# A nanobody against a bacterial carboxypeptidase regulatory-like domain-containing protein

The target was a bacterial carboxypeptidase regulatory-like domain-containing protein: MTKTTLMRSLSIVATGMLLTGCAGTRVVGKVLPGTISYVGVVDHSDERLGEPGIPGVSVRIEAPNGSSSSPIATATSGPDGRFSMSIPKDAWPTDRVVVRAIVDGYASARGSVYLPRTSQSFLILMERTAAD

The starting nanobody, numbered sequentially along its chain: QVQLQESGGGLVQPGGSLRLSCAASGTIVSLNPMGWYRQAPGKERELVASIHSNGSEAYAESVEGRFTISRDNVKNTLYLQMNSLKPEDTAMYYCRDKDTDSWGQGTQVTVSS

Backbone model:
């Protein structure tokens, strides 16, 4: 049974691990459909954080002068449009970051914001590219 | 009363560049969500790019990496820089103030060899 347990553990590690071994600060966010695209930071009490969200959105955090091929952090939104990511302490920006969100059926969203504090969340609104 | 006037369209070869301008009056471009839309013959009008008052941008997948939306607060003007133009970019391009739902009359962009 130890070999089977070890194989399952390796599967979990290989499947579930973004290389988050650096202890970092966890930031959270929500991606919603909207008629106006928006990338911002809101208080966790913002009512829109409870609305139905967009699943499967690729979210990337980049340094303001960094390459898009070398992001600070990435995440994919879950079924309710929520996402979380860990920002490594040695990559924690002292200035604004560039946030990008991409998913089929929507215009890509891009914005420059300071990272949310513990009581705050990213809020990303995405416009559909085709008429509904 | 909001008035929007597009300019900068024209005929250009594939791979070329154009910069569209949208001069606005009766609205402040930096305070309202603004967008560029396009309509090719026989097709629905579609979002090309938008910019929120806080500076957030959005782009249709077909133009991502090639087009850039921007604005000049002094001139109260919205821009669309279009690089690496393709024949499928041929359309009438419209400026929109999304808060008031006001549209310009459009400027034609034609990409043809």
């Amino acid at each position: 049974m130890t070999k089977t347990t070890l194989m399952r553990s390796l599967s979990i590690v290989a499947t579930g691990m973004l290389l988050t071994g650096c202890a970092g600060t966890r930031v959270v966010g929500k991606v919603l459909p909207g008629t106006i695209s928006y990338v911002g930071v809101v208080d966790h009490s913002d009512e829109r954080l409870g609305e139905p969200g967009i699943p499967g959105v690729s979210v990337r955090i980049e340094a303001p002068n960094g390459s898009s091929s070398s992001p600070i952090a990435t995440a994919t939104s879950g079924p309710d449009g929520r996402f979380s990511m860990s920002i490594p302490k040695d990559a924690w920006p002292t200035d604004r970051v560039v946030v990008r969100a991409i998913v089929d059926g929507y215009a890509s969203a891009r914005g420059s914001v300071y990272l949310p504090r513990t009581s705050q969340s990213f809020l990303i609104l995405m416009e559909r590219t085709a008429a509904d | 009363q909001v008035q929007l006037q597009e300019s900068g369209g024209g005929l250009v070869q594939p791979g070329g560049s154009l910069r569209l301008s949208c001069a606005a009056s009766g609205t402040i471009v930096s305070l309202n969500p603004m967008g560029w839309y396009r309509q090719a013959p026989g097709k629905e009008r579609e979002l090309v790019a938008s910019i929120h008052s806080n500076g957030s941008e959005a782009y249709a997948e077909s133009v991502e990496g090639r087009f850039t939306i921007s604005r000049d607060n002094v001139k109260n003007t919205l821009y669309l820089q279009m690089n690496s133009l393709k024949p499928e970019d041929t359309a009438m391009y419209y400026c929109r103030d999304k808060d008031t739902d006001s549209w310009g009359q459009g400027t034609q962009v034609t990409v043809s060899s």

All structures and effects on binding described here came from a prediction model's view of the interface, not from measurement.

## CDR2 and the target's strands

The first step, Asn54→Gly in the binder's CDR2, was predicted to be strongly deleterious. Asn54 had rested against target Tyr38 and hydrogen-bonded to the backbone of Val39. Glycine has no side chain for either job and loosens a loop, which may explain why the model could no longer place the binder reliably. The starting design remained the incumbent.

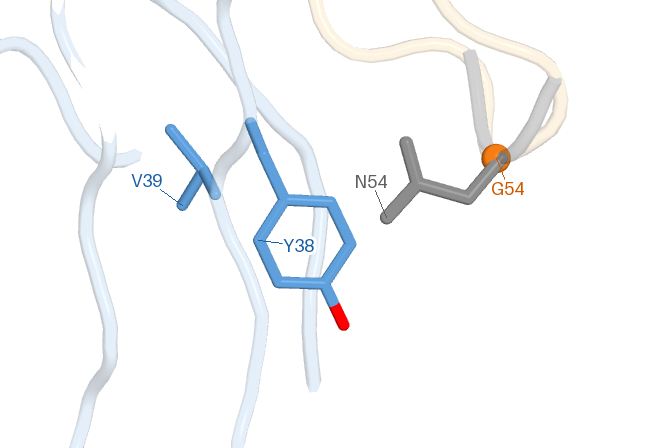
Asn54→Gly beside target Tyr38 and Val39, with the old side chain in gray, the new residue in orange and the target in blue. Dashes in these pictures mark polar contacts in a single prediction; a bond that most other predictions lack is treated as absent in the text.

Next came Pro33→Val in CDR1 with Glu57→Asp and Tyr59→His in CDR2, a combination predicted to be beneficial. Val33 took over proline's hydrophobic contact with target Ile36, although binder His52 lost touch with that residue. His59 preserved tyrosine's main-chain hydrogen bonding to target Ser108. Asp57 kept the backbone hydrogen bond and salt bridge to target Arg110 and now also nestled against it. The shorter acid may have made a snugger pair, but no single replacement could be credited. All three entered the new incumbent.

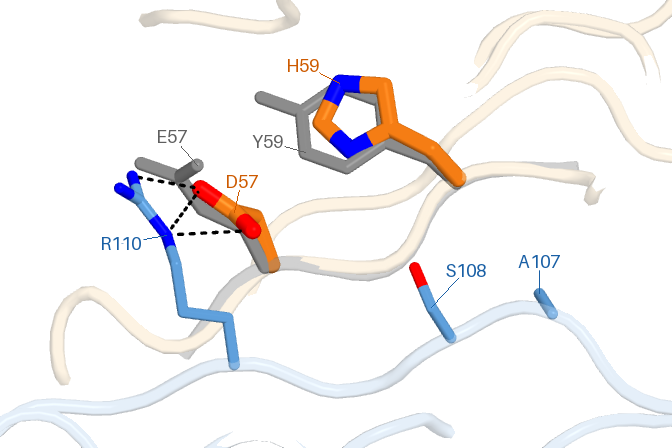
Glu57→Asp and Tyr59→His with target Ala107, Ser108 and Arg110.

## Around target Glu127 and Tyr38

Ser50→Arg, in CDR2, made the nanobody much less likely to bind, by the model. Ser50 had hydrogen-bonded to target Glu127. Arginine might seem a natural partner for that acid, yet no dependable complex emerged. It was probably too long for the space, and binder Lys98 already supplied a countercharge.

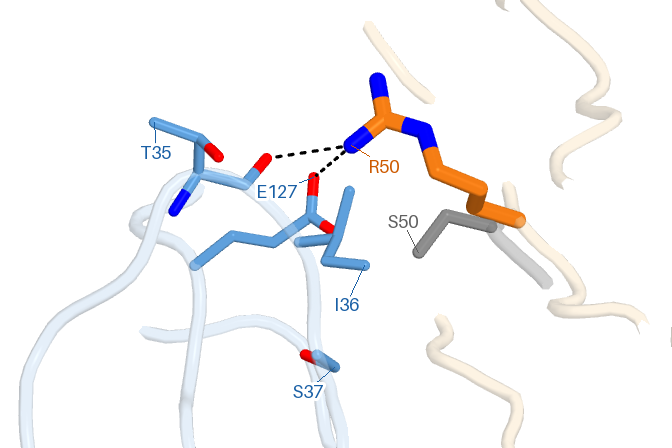
Ser50→Arg near target Thr35, Ile36, Ser37 and Glu127.

The aromatic set His52→Phe, Ser56→Phe and Asp57→Trp was predicted to be severely deleterious. His52 and Ser56 had both lain against target Tyr38, with Ser56 also hydrogen-bonding to the Val39 backbone. The replacements removed that hydroxyl and the charge facing Arg110 while adding considerable bulk. Any of these could have left the binding mode as uncertain as it became.

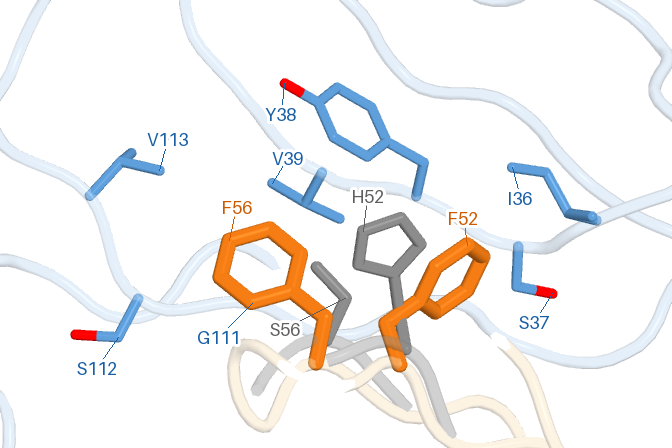
Ser56→Phe and His52→Phe, laid onto the incumbent's pose, near target Tyr38, Val39 and Gly111.

At the same positions, His52→Leu, Ser56→Asn and Asp57→Tyr also left binding far less likely in the model. Leu52 only grazed target Ser37 and Tyr38, and Asn56 turned from Tyr38 and Val39 toward Gly111 and the Ser112 backbone. Tyr57 still hydrogen-bonded to Arg110 but could not form a salt bridge. Binder Asn54 lost its hold on Tyr38 and Val39, and Ser50 its bond to Glu127. New framework contacts, from Tyr37 to target Glu127 and from Arg45 to target Ala131, apparently did not make up for the dislodged CDR2.

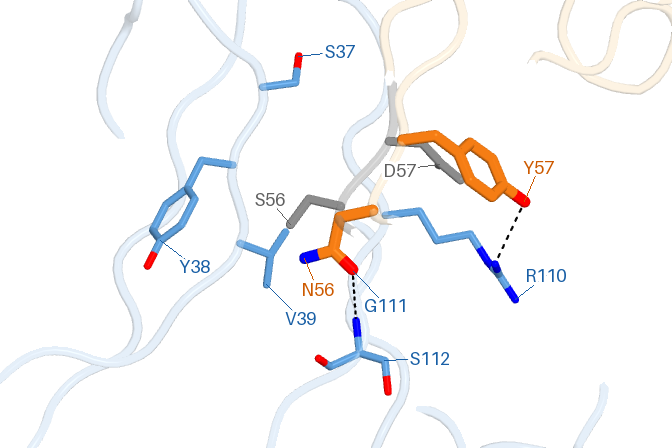
Ser56→Asn and Asp57→Tyr with target Tyr38, Val39, Arg110, Gly111 and Ser112.

Combining Ser56→Asn and His59→Tyr with Lys98→Leu in CDR3 was predicted to be highly deleterious. Lys98 had formed a salt bridge with target Glu127 and a hydrogen bond to the Thr35 backbone, and leucine can make neither. Tyr59 had been accommodated in the starting design, so the lost lysine and the disturbance of Ser56's bond to Val39 were the likelier reasons that no clear complex formed.

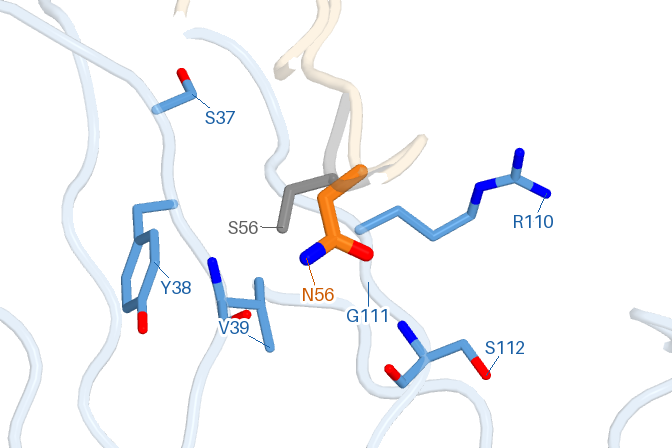
Ser56→Asn, laid onto the incumbent's pose, near target Tyr38, Val39 and Arg110.

## The strand pairing and the CDR2 turn

By the model, Ala58→Pro made binding much less likely. Ala58 had only brushed target Ser37 and Ala107 to Ala109, but it sat between binder residues 57 and 59, whose backbones paired with the target's strand. Proline lacks an amide hydrogen and restricts the main chain, so it plausibly distorted that pairing. The binder's position became uncertain.

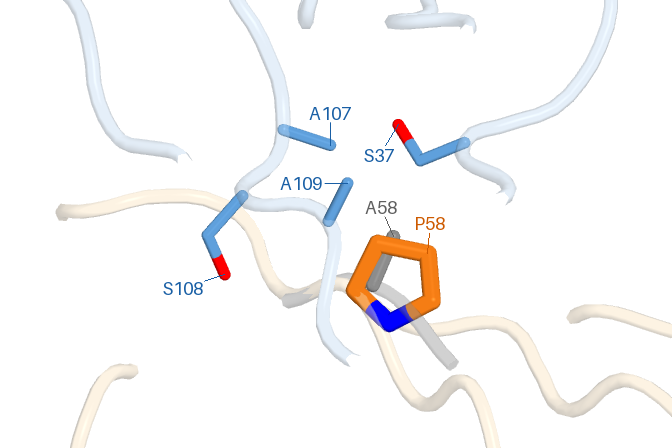
Ala58→Pro beside target Ser37, Ala107, Ser108 and Ala109.

The next step joined Asn54→Tyr and Gly55→Tyr in CDR2 with Arg96→Ala in CDR3, and was predicted to be strongly deleterious. Gly55 had only skimmed target Arg110, and Arg96 had no consistent target contact. Losing Asn54's bond to Val39 while forcing large rings into the turn could account for the lack of a settled complex, though an indirect role for Arg96 remained possible.

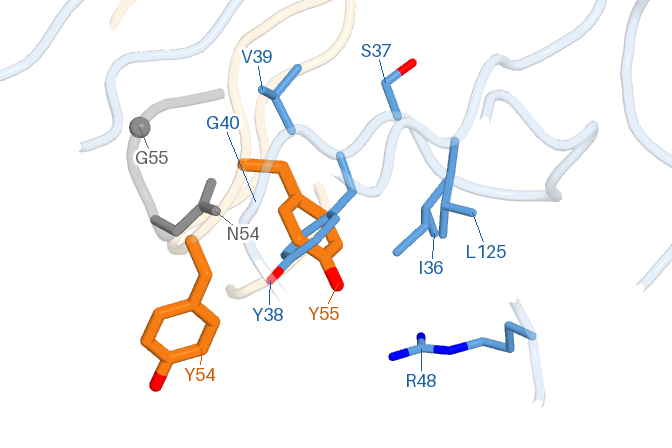
Gly55→Tyr and Asn54→Tyr, laid onto the incumbent's pose, near target Tyr38, Val39, Gly40 and Arg48.

With His52→Pro alone, the nanobody was far less likely to bind, by the model. Histidine had leaned on target Tyr38. Proline reached Tyr38, Gly40, Val42, Arg48 and Leu123, but in a different docking arrangement, so these were not additions to the original interface. Loss of the imidazole, or a reshaped loop, may have undermined the earlier fit.

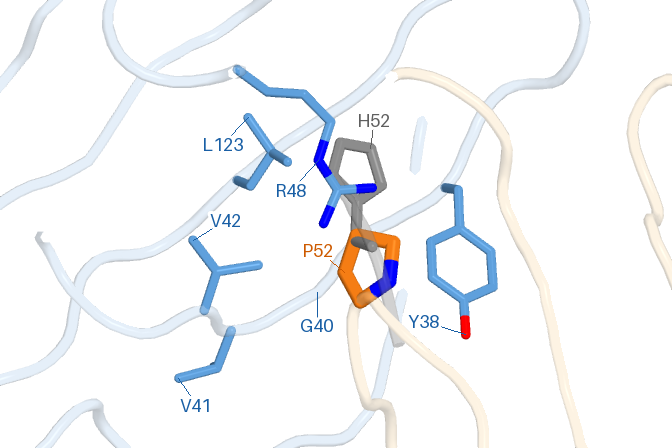
His52→Pro, with the old binder laid onto the new pose, near target Tyr38, Gly40, Val42, Arg48 and Leu123.

Asn54→Leu, Asp57→Gln and Lys98→Pro together were predicted to be severely deleterious. They removed the amide that bonded to target Val39 and the charges that paired with Arg110 and Glu127. With polar anchors gone across the site, it was unsurprising that the model found no reliable placement.

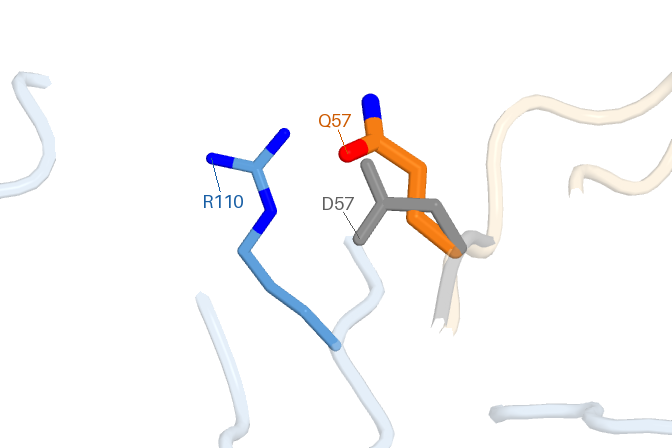
Asp57→Gln, laid onto the incumbent's pose, opposite target Arg110.

Another single replacement, Ala58→Glu, was predicted to be deleterious by a wide margin, and gave no well-defined complex. Alanine's light contact with target Ser37 and the Ser108 strand need not have meant spare room. A long, charged side chain probably crowded the pairing, and may have been repelled by target Glu127.

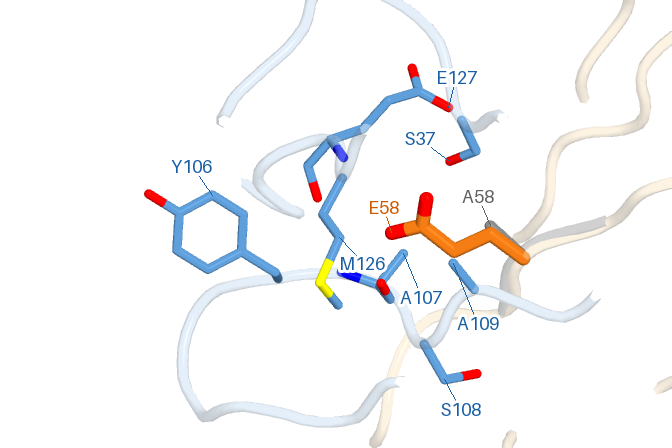
Ala58→Glu, laid onto the incumbent's pose, near target Ser37, Ala107, Ser108 and Glu127.

Binding was also much less likely, by the model, with Ser50→Asp, Asp57→Ser and Ala58→Ile. Asp50 put an acid where a hydroxyl had bonded to target Glu127, Ser57 gave up the salt bridge to Arg110, and Ile58 added branched bulk beside the paired strands. No convincing complex formed, and the contributions could not be separated.

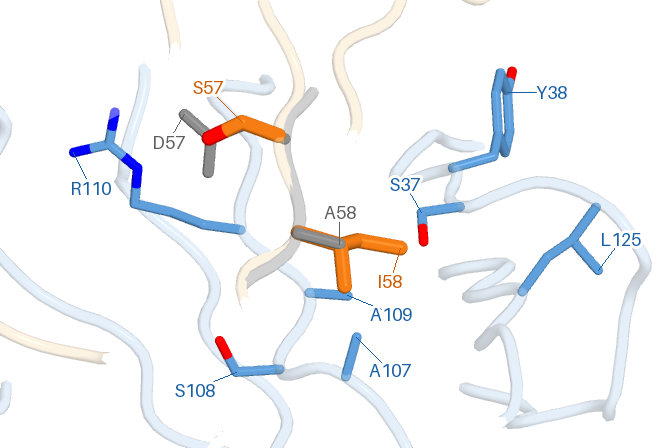
Ala58→Ile and Asp57→Ser, laid onto the incumbent's pose, near target Ser37, Ser108 and Arg110.

## The target's Thr35 to Val39 segment and its neighbors

Val33→Trp, Ala58→Asn and Lys98→Met were jointly predicted to be highly deleterious. Tryptophan was far larger than the valine that had touched target Ile36, and asparagine enlarged position 58. Methionine resembles lysine in shape but lacks the charged group that engaged target Thr35 and Glu127. Any of these might explain why the binder had no definite placement.

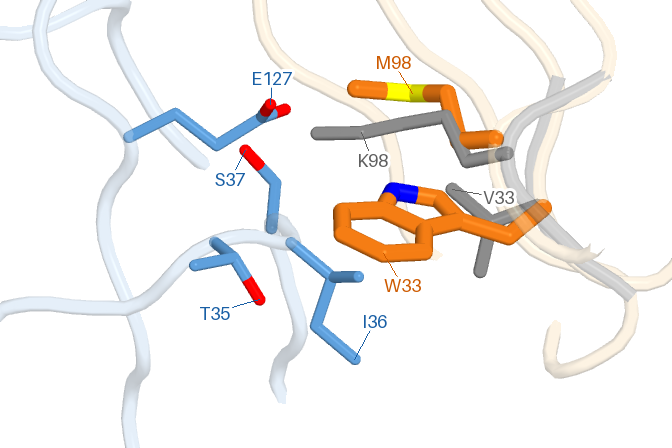
Val33→Trp and Lys98→Met, laid onto the incumbent's pose, near target Thr35, Ile36 and Glu127.

His52→Phe, now on its own, made the design far less likely to bind, by the model. Phenylalanine kept the contact with target Tyr38 and added one with Ile36, so the contacts did not explain the loss. Histidine's smaller, polar ring may have mattered to the loop's shape or solvation.

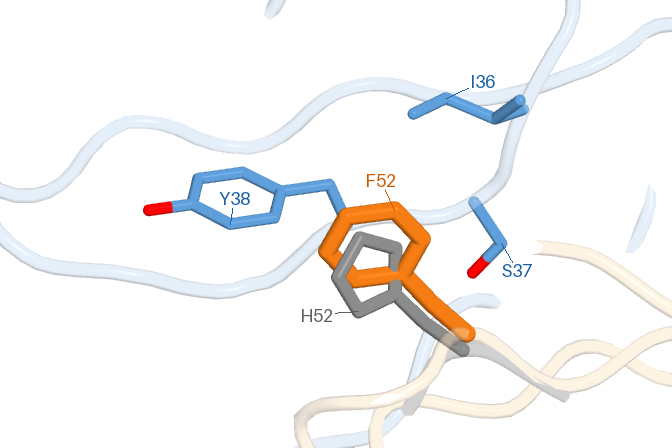
His52→Phe with target Ile36, Ser37 and Tyr38.

Ser56→Thr was predicted to be beneficial. Threonine kept the hydrogen bond to the target's Val39 backbone and broadened the packing from Tyr38 alone to Ser37 and Val39 as well. Its extra methyl group probably filled a little space while preserving the hydroxyl, which phenylalanine and asparagine could not do. Binder Glu64 lost its hydrogen bond to target Ser108, as did His59 apart from its backbone pairing. This design became the incumbent.

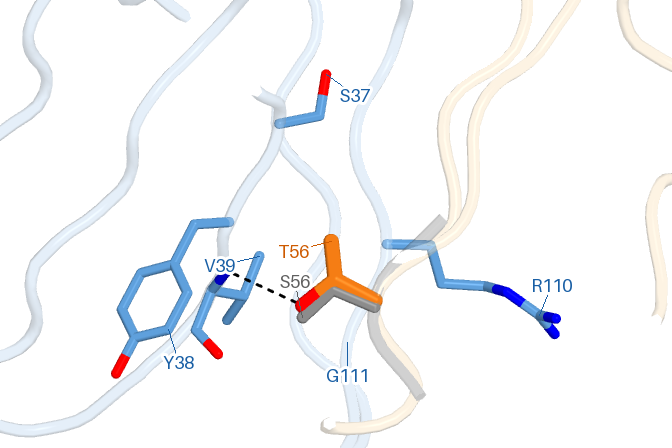
Ser56→Thr with target Ser37, Tyr38, Val39 and Arg110.

On that background, Ser50→Ile, Gly55→Asn and Ala58→Val were predicted to be strongly deleterious, leaving the complex ill-defined. Isoleucine could not hydrogen-bond to target Glu127, and asparagine may have strained the turn near Arg110. Ala58 had by now settled against target Ala107, where even valine may have been too large.

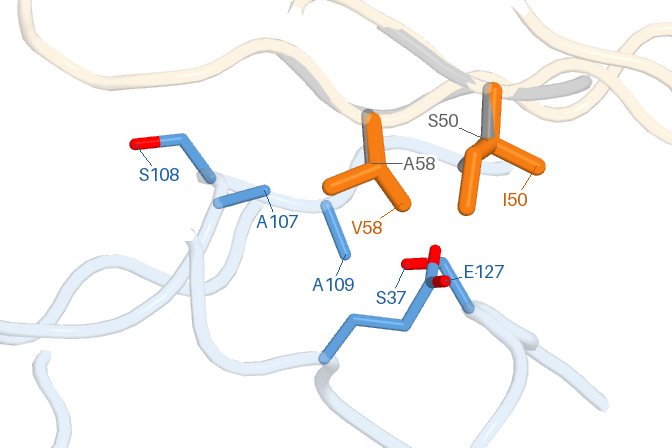
Ala58→Val and Ser50→Ile, laid onto the incumbent's pose, near target Ala107, Ser108 and Glu127.

Gly55→Glu, His59→Phe and Lys98→Tyr likewise made binding much less likely in the model, which could not position the binder with any certainty. Phenylalanine could in principle have kept the backbone bond to target Ser108. Suspicion therefore fell more on the lost glycine and on the missing lysine at target Thr35 and Glu127.

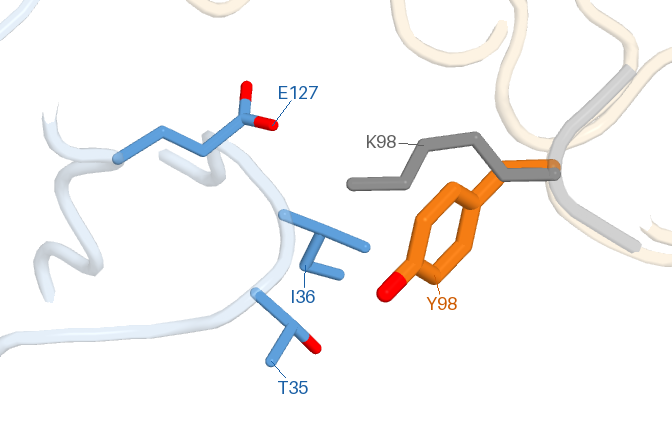
Lys98→Tyr, laid onto the incumbent's pose, near target Thr35, Ile36 and Glu127.

## What the target wants

The best design carried Pro33→Val, Glu57→Asp, Tyr59→His and Ser56→Thr. Its interface was confidently modelled, and it was predicted to be far more likely to bind than the starting nanobody.

Its sequence was: QVQLQESGGGLVQPGGSLRLSCAASGTIVSLNVMGWYRQAPGKERELVASIHSNGTDAHAESVEGRFTISRDNVKNTLYLQMNSLKPEDTAMYYCRDKDTDSWGQGTQVTVSS

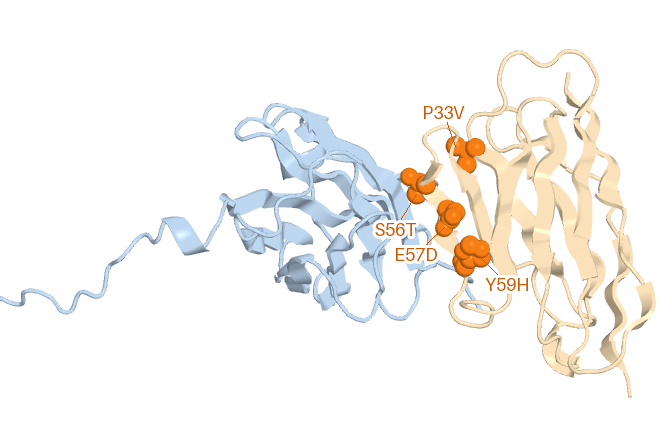
The final complex, with the target in pale blue, the binder in pale orange and side chains that differ from the start as orange spheres.

The predictions favored an interface carried mainly by CDR2. Binder residues 57 and 59 paired backbone to backbone with target Arg110 and Ser108, with a small alanine between them and an acid at 57 for the salt bridge. Around target Tyr38, they favored histidine at 52, asparagine at 54 and threonine at 56, the latter two hydrogen-bonding to the Val39 backbone. Target Glu127 was served by a small hydroxyl at 50, lysine at 98 and packing from framework Leu47, while a compact hydrophobic residue at 33 covered target Ile36.

The predictions argued against proline at 52 or 58, larger side chains at 50 or 58, and hydrophobic substitutes for His52. Every variant lacking Gly55, Lys98 or the acid at 57 also fared poorly, though always alongside other replacements. What this surface appeared to reward was a small refinement of fit that left its backbone pairing and salt bridges intact.